# Side-chain substitutions in a minibinder against a DUF2867 domain-containing protein

The starting design was a 91-residue helical minibinder, and its target was a DUF2867 domain-containing protein, or possibly one domain of it. All structures and binding effects here were computed rather than measured.

Target: MLMSARLIAAQADLNFLHSDSVRLTDPMTALQAYCAMTSDVPGWLARAFRIRDFISRRFNVADIHGFTRGDPMHVPAVGERLDFFTVETISDQQLVLTSRDTHLAVMVCMDVYGQSLSVTTSVLCLNTFGRLYMLPVGMVHGLIVRKMLEKL

Starting design: SEKEYRLFLIIKKRHDKESKEVLAIPDITAKQAKKYLKDFENFAIDFYKENGVNIDELKEQIKLTFGPARVILEGYLEDEEAKRKKKEKNQ

A model of the two together, with the target as the first chain:
């Protein structure tokens, strides 16, 4: 059920849609959850990001560089970068992030409602390479998100 | 097999922009994904070849995109095995 989640396009037009959620033991904002999820990722995931960044340079796909933050006390404004994302919306209850390149338009929407955090990922594939890229990503995306949710 | 058919439908839906269904692979385990990774790659090649995509360029793109997925699946499974062994050792 994705009624409250923001999507990159109308649901009927999406090439990929995934959602997962976790119950929070302590109250936190959507940004706090994001920071906890992205802290101290496993080495194999960091290695996968490095391989993907090499591919992205050859096929003009947006670089990831992994999860790095400049000032940890900084709360980003709409339009600022947060890691490899652009912030579209930020409030205590919702963080909406996008990443766009010539192949893909990706949105990650994080919603905090009560003691529940939901992460919804939606993707438009803008060309054949984007569609090809999402095939293997679709196999592993849920595993990656679930691993990150374990941080909470 | 049924799993091969499901993988083919996922590829077809992702290629067919007019599909009303949004594709995700729910409830697939890392072991299942690793087991079928080569088959999924082969289905993607055959599907796009049937639709006129240049096969040499496609094969190169598939190798580069499936590489990170294989690294992720192997690392995920190694972590799960390590957690299981640590739990057994502490009992």
């Amino acid at each position: 059920m994705l009624m409250s989640a923001r999507l990159i396009a109308a649901q009927a037009d999406l090439n990929f849609l995934h959602s997962d959620s976790v119950r929070l033991t302590d109250p936190m904002t959507a940004l706090q959850a994001y920071c906890a999820m992205t802290s101290d990722v496993p080495g194999w995931l960091a290695r996968a990001f490095r391989i993907r960044d090499f591919i992205s340079r050859r096929f003009n796909v947006a670089d990831i560089h992994g999860f790095t933050r400049g000032d940890p006390m900084h709360v980003p404004a709409v339009g600022e970068r947060l890691d490899f994302f652009t912030v579209e919306t930020i409030s205590d209850q919702q963080l909406v992030l996008t990443s766009r390149d010539t192949h893909l338009a990706v949105m990650v929407c994080m919603d905090v409602y009560g003691q529940s955090l939901s992460v919804t990922t939606s993707v438009l594939c803008l060309n054949t390479f984007g569609r090809l890229y999402m095939l293997p990503v679709g196999m592993v995306h849920g595993l990656i998100v679930r691993k990150m949710l374990e941080k909470l | 097999s049924e799993k091969e058919y499901r993988l083919f439908l996922i590829i077809k839906k992702r290629h067919d922009k007019e599909s009303k269904e949004v594709l995700a692979i729910p409830d697939i385990t890392a072991k299942q994904a690793k087991k079928y990774l080569k088959d999924f790659e082969n289905f993607a090649i055959d599907f796009y070849k049937e639709n006129g995509v240049n096969i040499d360029e496609l094969k190169e793109q598939i190798k580069l995109t499936f590489g990170p997925a294989r690294v992720i699946l192997e690392g995920y499974l190694e972590d799960e095995e390590a957690k299981r062994k640590k739990k057994e050792k502490n009992q």

Binder helix 3 made most of the contacts, lying along a largely hydrophobic surface that included target W44, I55, L132, P136 and V140, with salt bridges toward either end. Helix 2 touched target T128, L135 and M139, while helix 1 reached target L14, F16, L17 and L135. Each candidate was compared with the working design, the best sequence up to that point.

## L73A

Applied to the starting design, L73A was predicted to disfavor binding. Leucine on helix 3 had rested against target V140, which alanine hardly reached. Contacts gained elsewhere apparently did not make up for the lost packing.

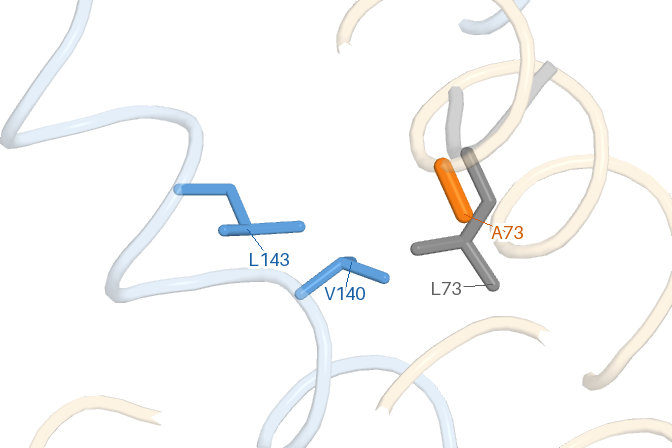
L73A beside target V140 and L143, with the old side chain gray, the new one orange and target residues blue. Only one of the repeated predictions is pictured each time, with dashes for its possible hydrogen bonds; the text follows the consensus of the predictions, so the two can differ.

## Q61S

The bottom line on Q61S was unchanged predicted binding. Serine kept target F129 and L132 but lost F59, suggesting that this contact was dispensable. Q61 stayed.

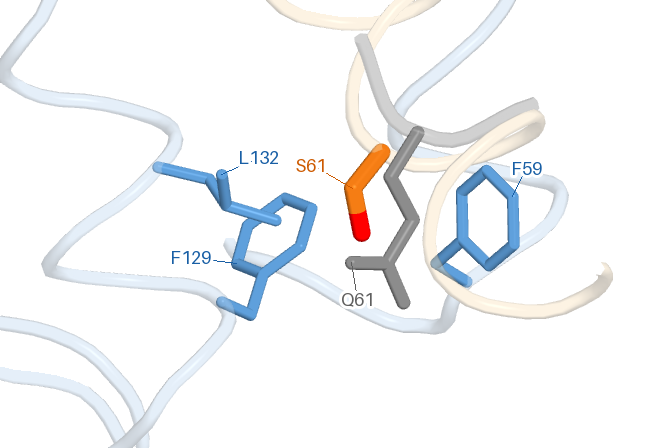
Q61S with target F59, F129 and L132.

## L64Y

After L64Y, the binder was predicted to hold on about as tightly as the working design. Tyrosine met target I55 and F59 just as leucine had, and was not adopted.

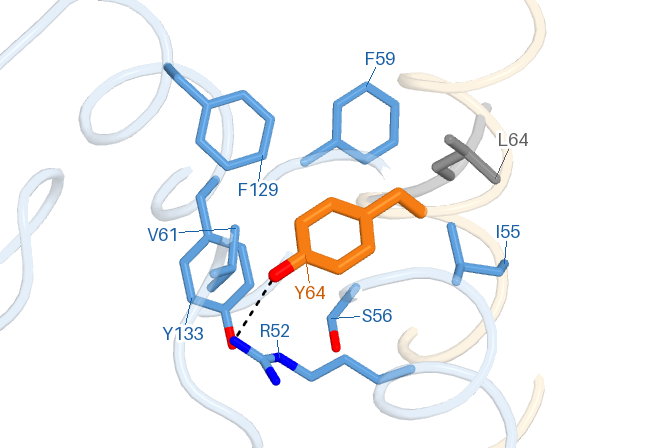
L64Y amid target residues including I55, F59 and F129.

## L64M

Applied to the working design, L64M was computed to be binding-neutral. Flexible methionine additionally reached target S56 and F129, while binder T65 lost that same phenylalanine, perhaps an even trade. Leucine remained.

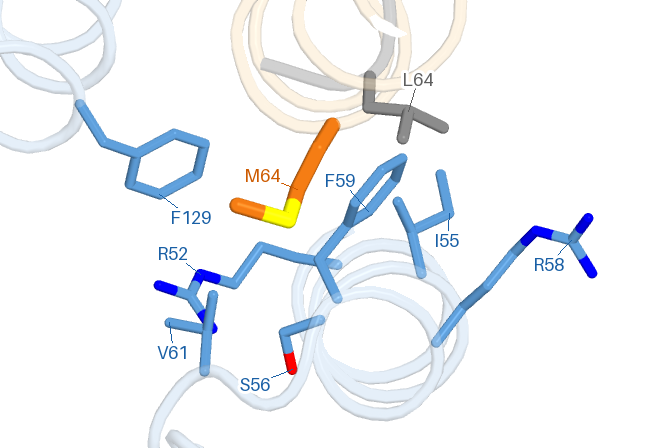
L64M near target I55, S56, F59 and F129.

## L23A/F40Y

The verdict on L23A/F40Y was far poorer predicted binding. Binder L23 had only grazed target N15, F16 and L17, whereas binder F40 lay against target L135 and M139. A hydroxyl might suit that nonpolar patch badly, but the candidate could not be placed reliably, and neither substitution was tested alone.

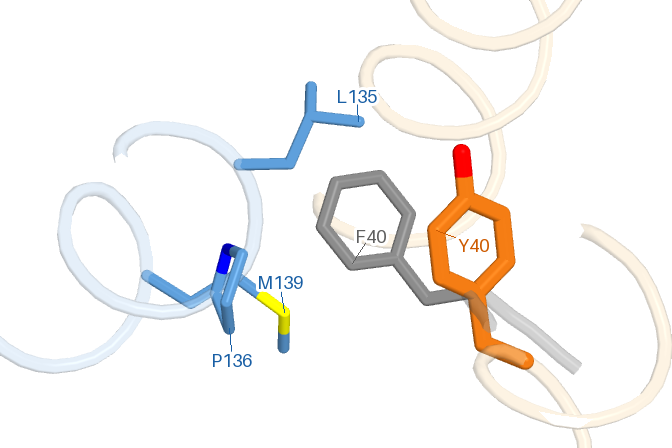
F40Y with target L135, P136 and M139.

## Y76F

With Y76F, the modelled grip was about as tight as before. The ring retained target W44, L143 and K147 and added I144, although binder E80 and K83 lost their salt bridges. The hydroxyl seemed unnecessary, but Y76 stayed.

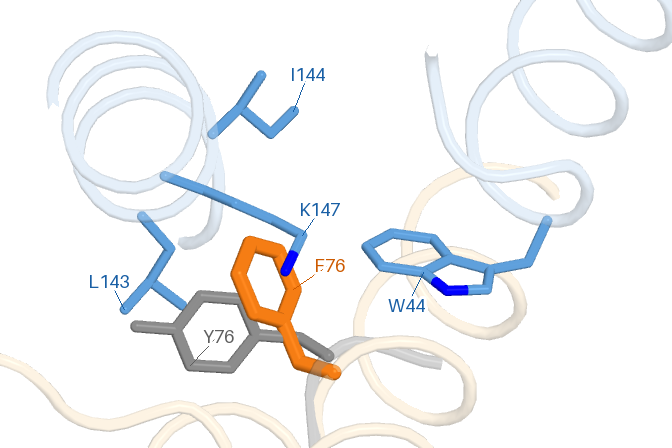
Y76F among target W44, L143, I144 and K147.

## D79K

Introducing D79K strongly disfavored predicted binding. Aspartate had hydrogen-bonded to target W44 and formed a salt bridge with target K147. Lysine probably turned that attraction into repulsion, though no dependable model of the complex emerged.

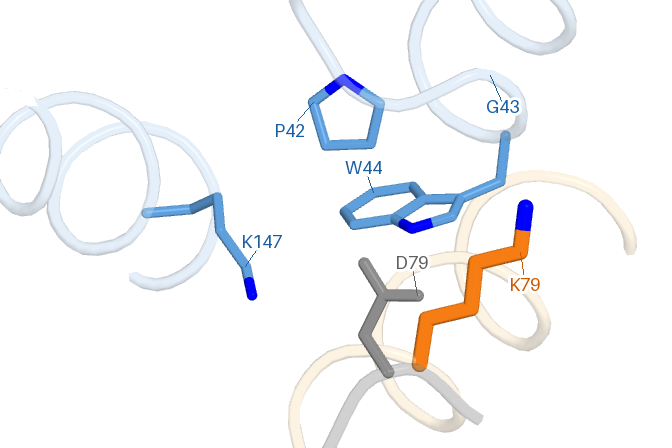
D79K overlaid on the earlier pose, near target W44 and K147.

## Y48W/Q61M

For Y48W/Q61M, the bottom line was poorer computed binding. Tryptophan added target L132 to its contact with target T128, and methionine kept glutamine's partners. However, the binder shifted, and its V22, F40 and T65 lost contacts. Neither substitution could be singled out.

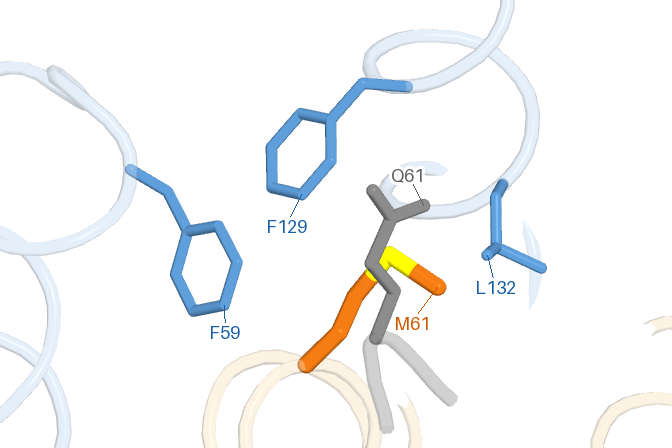
Q61M with target F59, F129 and L132.

## L73A/L77F

After L73A/L77F, the binder was predicted to hold on far more tightly, and this became the working design. Alanine again scarcely reached target V140, but phenylalanine settled against target L143, whereas binder L77 had lacked a steady partner. The binder repositioned: its Y5 and F8 met target R131, its K12 met target L135, and its V22 left target F16 and L17.

Since L73A alone had fared worse, the aromatic ring probably drove the gain, although it may have needed the room that alanine left.

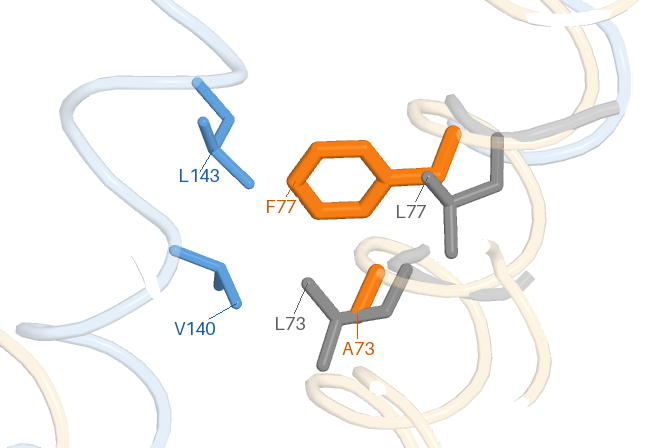
L73A/L77F beside target V140 and L143.

## V71L

Applied to the new working design, V71L favored predicted binding and was carried forward. Valine had touched target A48; the longer leucine also reached target I51, which binder P68 gave up. Wider hydrophobic coverage plausibly helped, as may new contacts from binder F8, L23 and L37.

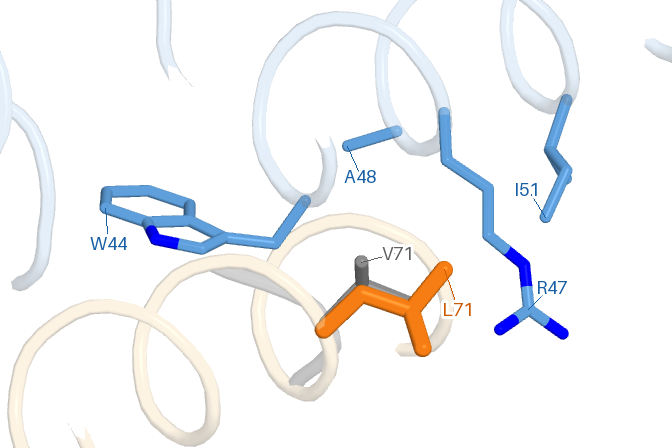
V71L with target W44, R47, A48 and I51.

## L23F

The result for L23F was much poorer predicted binding. By now, L23 on helix 1 was nestled against target M139 and L143. Phenylalanine found no stable contact, the binder moved, and its Y5 and F8 lost target R131. The rigid ring was probably too bulky.

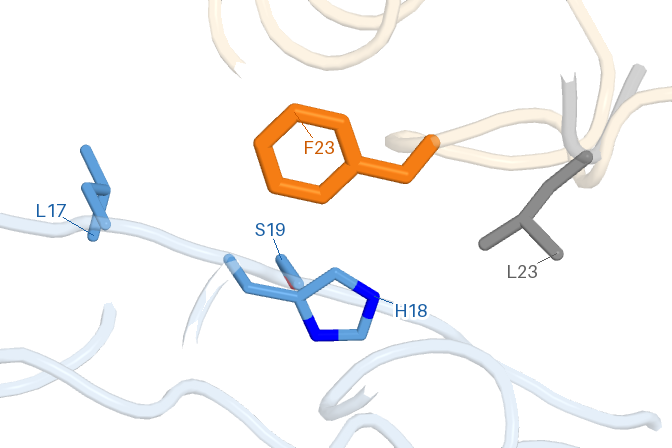
L23F with the old binder laid onto the new pose, near target L17, H18 and S19.

## I72S

With I72S, the binder was expected to hold on more loosely than the working design. Isoleucine had filled a hydrophobic pocket formed by target W44, L45, A48, V140 and I144. Small, polar serine only brushed its walls, presumably leaving it underfilled.

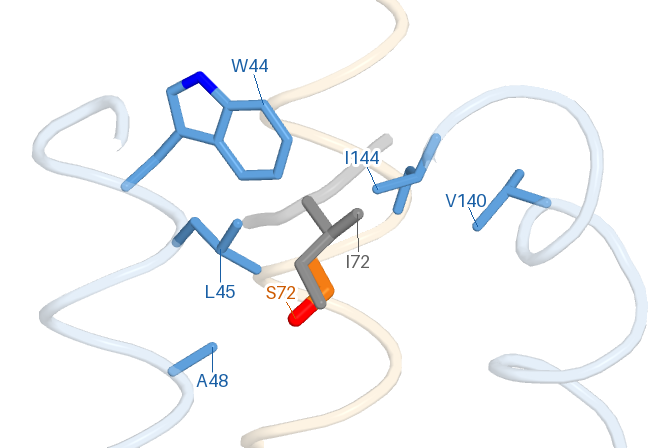
I72S among target W44, L45, A48, V140 and I144.

## H15L/G75V

Applied together, H15L/G75V strongly disfavored computed binding. Leucine still touched target L135 but lost histidine's hydrogen bond to that residue's backbone, along with target M139. Valine leaned on target W44 without the backbone hydrogen bond glycine had made. Either lost bond, or both, could have mattered.

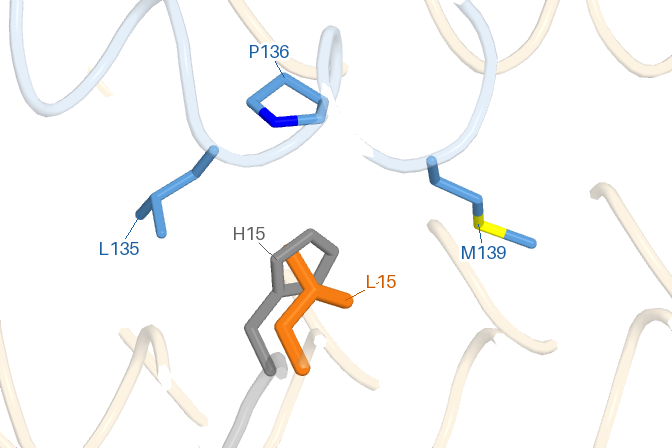
H15L with target L135, P136 and M139.

## Y36W

The bottom line on Y36W was far poorer predicted binding. Both rings contacted target M139 from helix 2, so the direct contact did not explain the drop. Binder S19 and L23 lost that methionine, hinting that tryptophan crowded its neighbors.

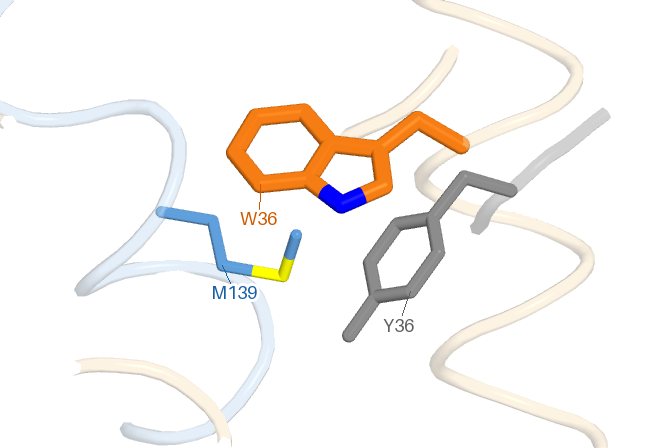
Y36W beside target M139.

## L64R/I72L

After L64R/I72L, the modelled hold was far looser. Arginine kept target F59 but lost I55, while leucine kept only target A48 and I144 from isoleucine's pocket. Both a charge on a nonpolar patch and altered branching were plausible causes, and they could not be separated.

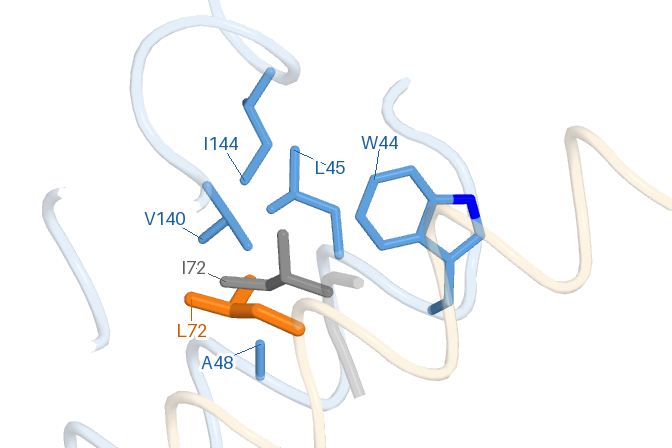
I72L among target W44, L45, A48, V140 and I144.

## G75D

In the working design, G75D was predicted to disfavor binding sharply. Glycine's backbone had hydrogen-bonded to target W44, and the aspartate candidate gave no trustworthy placement. Together with the valine-containing pair, this suggested little room for a side chain.

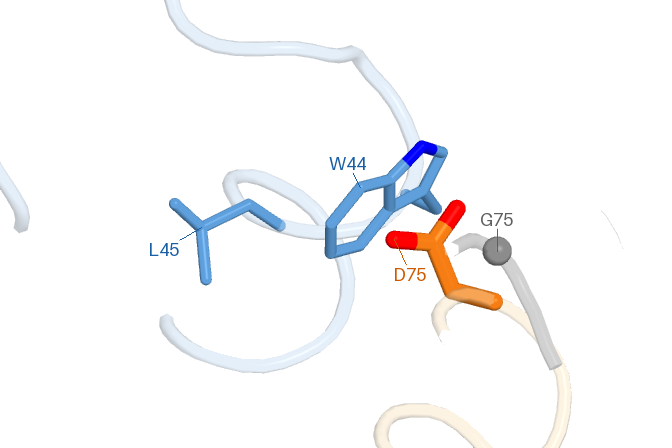
G75D overlaid on the earlier pose, near target W44 and L45.

## T65S

T65S left predicted binding essentially unaffected. Serine retained target Y133 and P136 but lost F129, so threonine's methyl group apparently contributed little. T65 stayed.

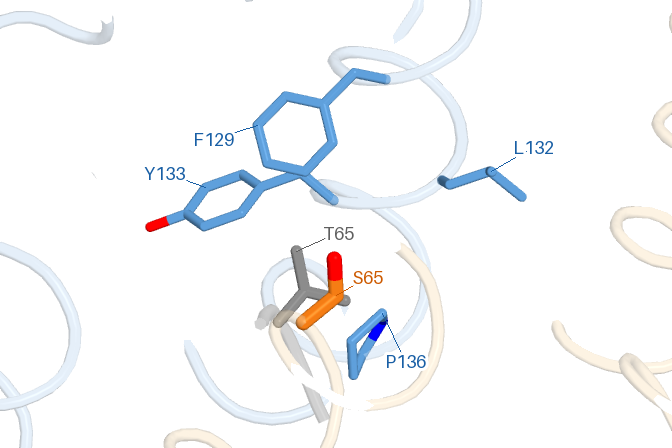
T65S with target F129, L132, Y133 and P136.

## P68L

After P68L, the binder was predicted to hold on more tightly, and the substitution was kept. In the working design, proline had touched only target R52; leucine also covered target A48, I51 and I55. Besides adding hydrophobic packing, it may have steadied helix 3 by supplying the backbone NH that proline lacks.

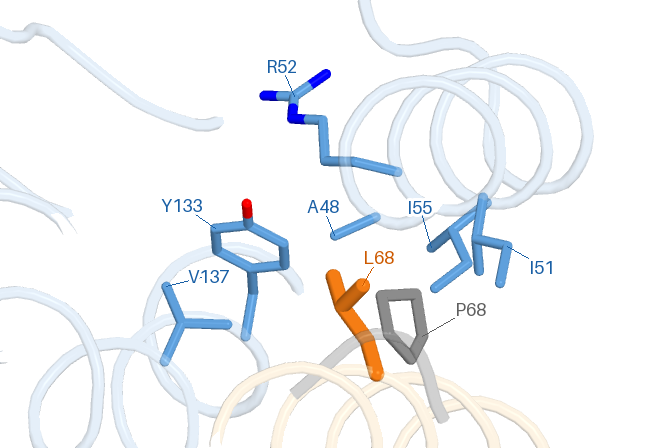
P68L near target A48, I51, R52 and I55.

## The resulting design and the target's preferences

The best design carried P68L/V71L/L73A/L77F, and its predicted binding was far better than the start's, with a confidently modelled interface.

Final design: SEKEYRLFLIIKKRHDKESKEVLAIPDITAKQAKKYLKDFENFAIDFYKENGVNIDELKEQIKLTFGLARLIAEGYFEDEEAKRKKKEKNQ

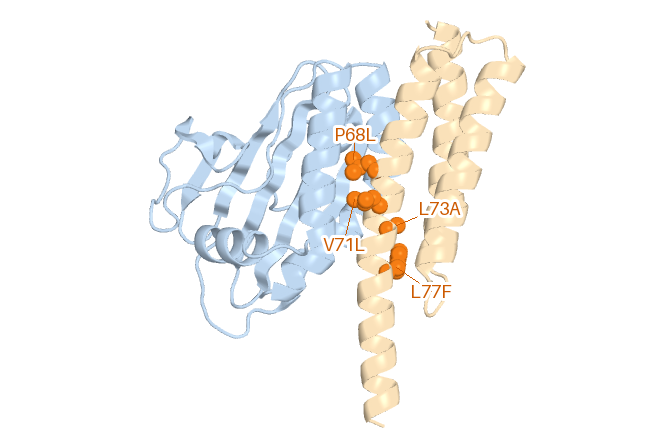
The final complex, with the target pale blue, the binder pale orange and side chains that differ from the start as orange spheres.

The predictions favored a hydrophobic face on binder helix 3: leucines at 68 and 71 near target A48, isoleucine at 72 against target V140 and I144, and aromatic rings at 76 and 77 over target L143. They also favored keeping glycine at 75 beside target W44 and aspartate at 79 opposite target K147. On the other binder helices, H15, L23 and Y36 gathered around target M139, with the histidine also supplying a hydrogen bond to the target's backbone.

Binder positions 61 and 65 tolerated serine, and 64 accepted tyrosine or methionine. The changes to avoid were extra bulk at 23 or 36, a small polar residue at 72, aspartate at 75, charge reversal at 79, and alanine at 73 without phenylalanine at 77.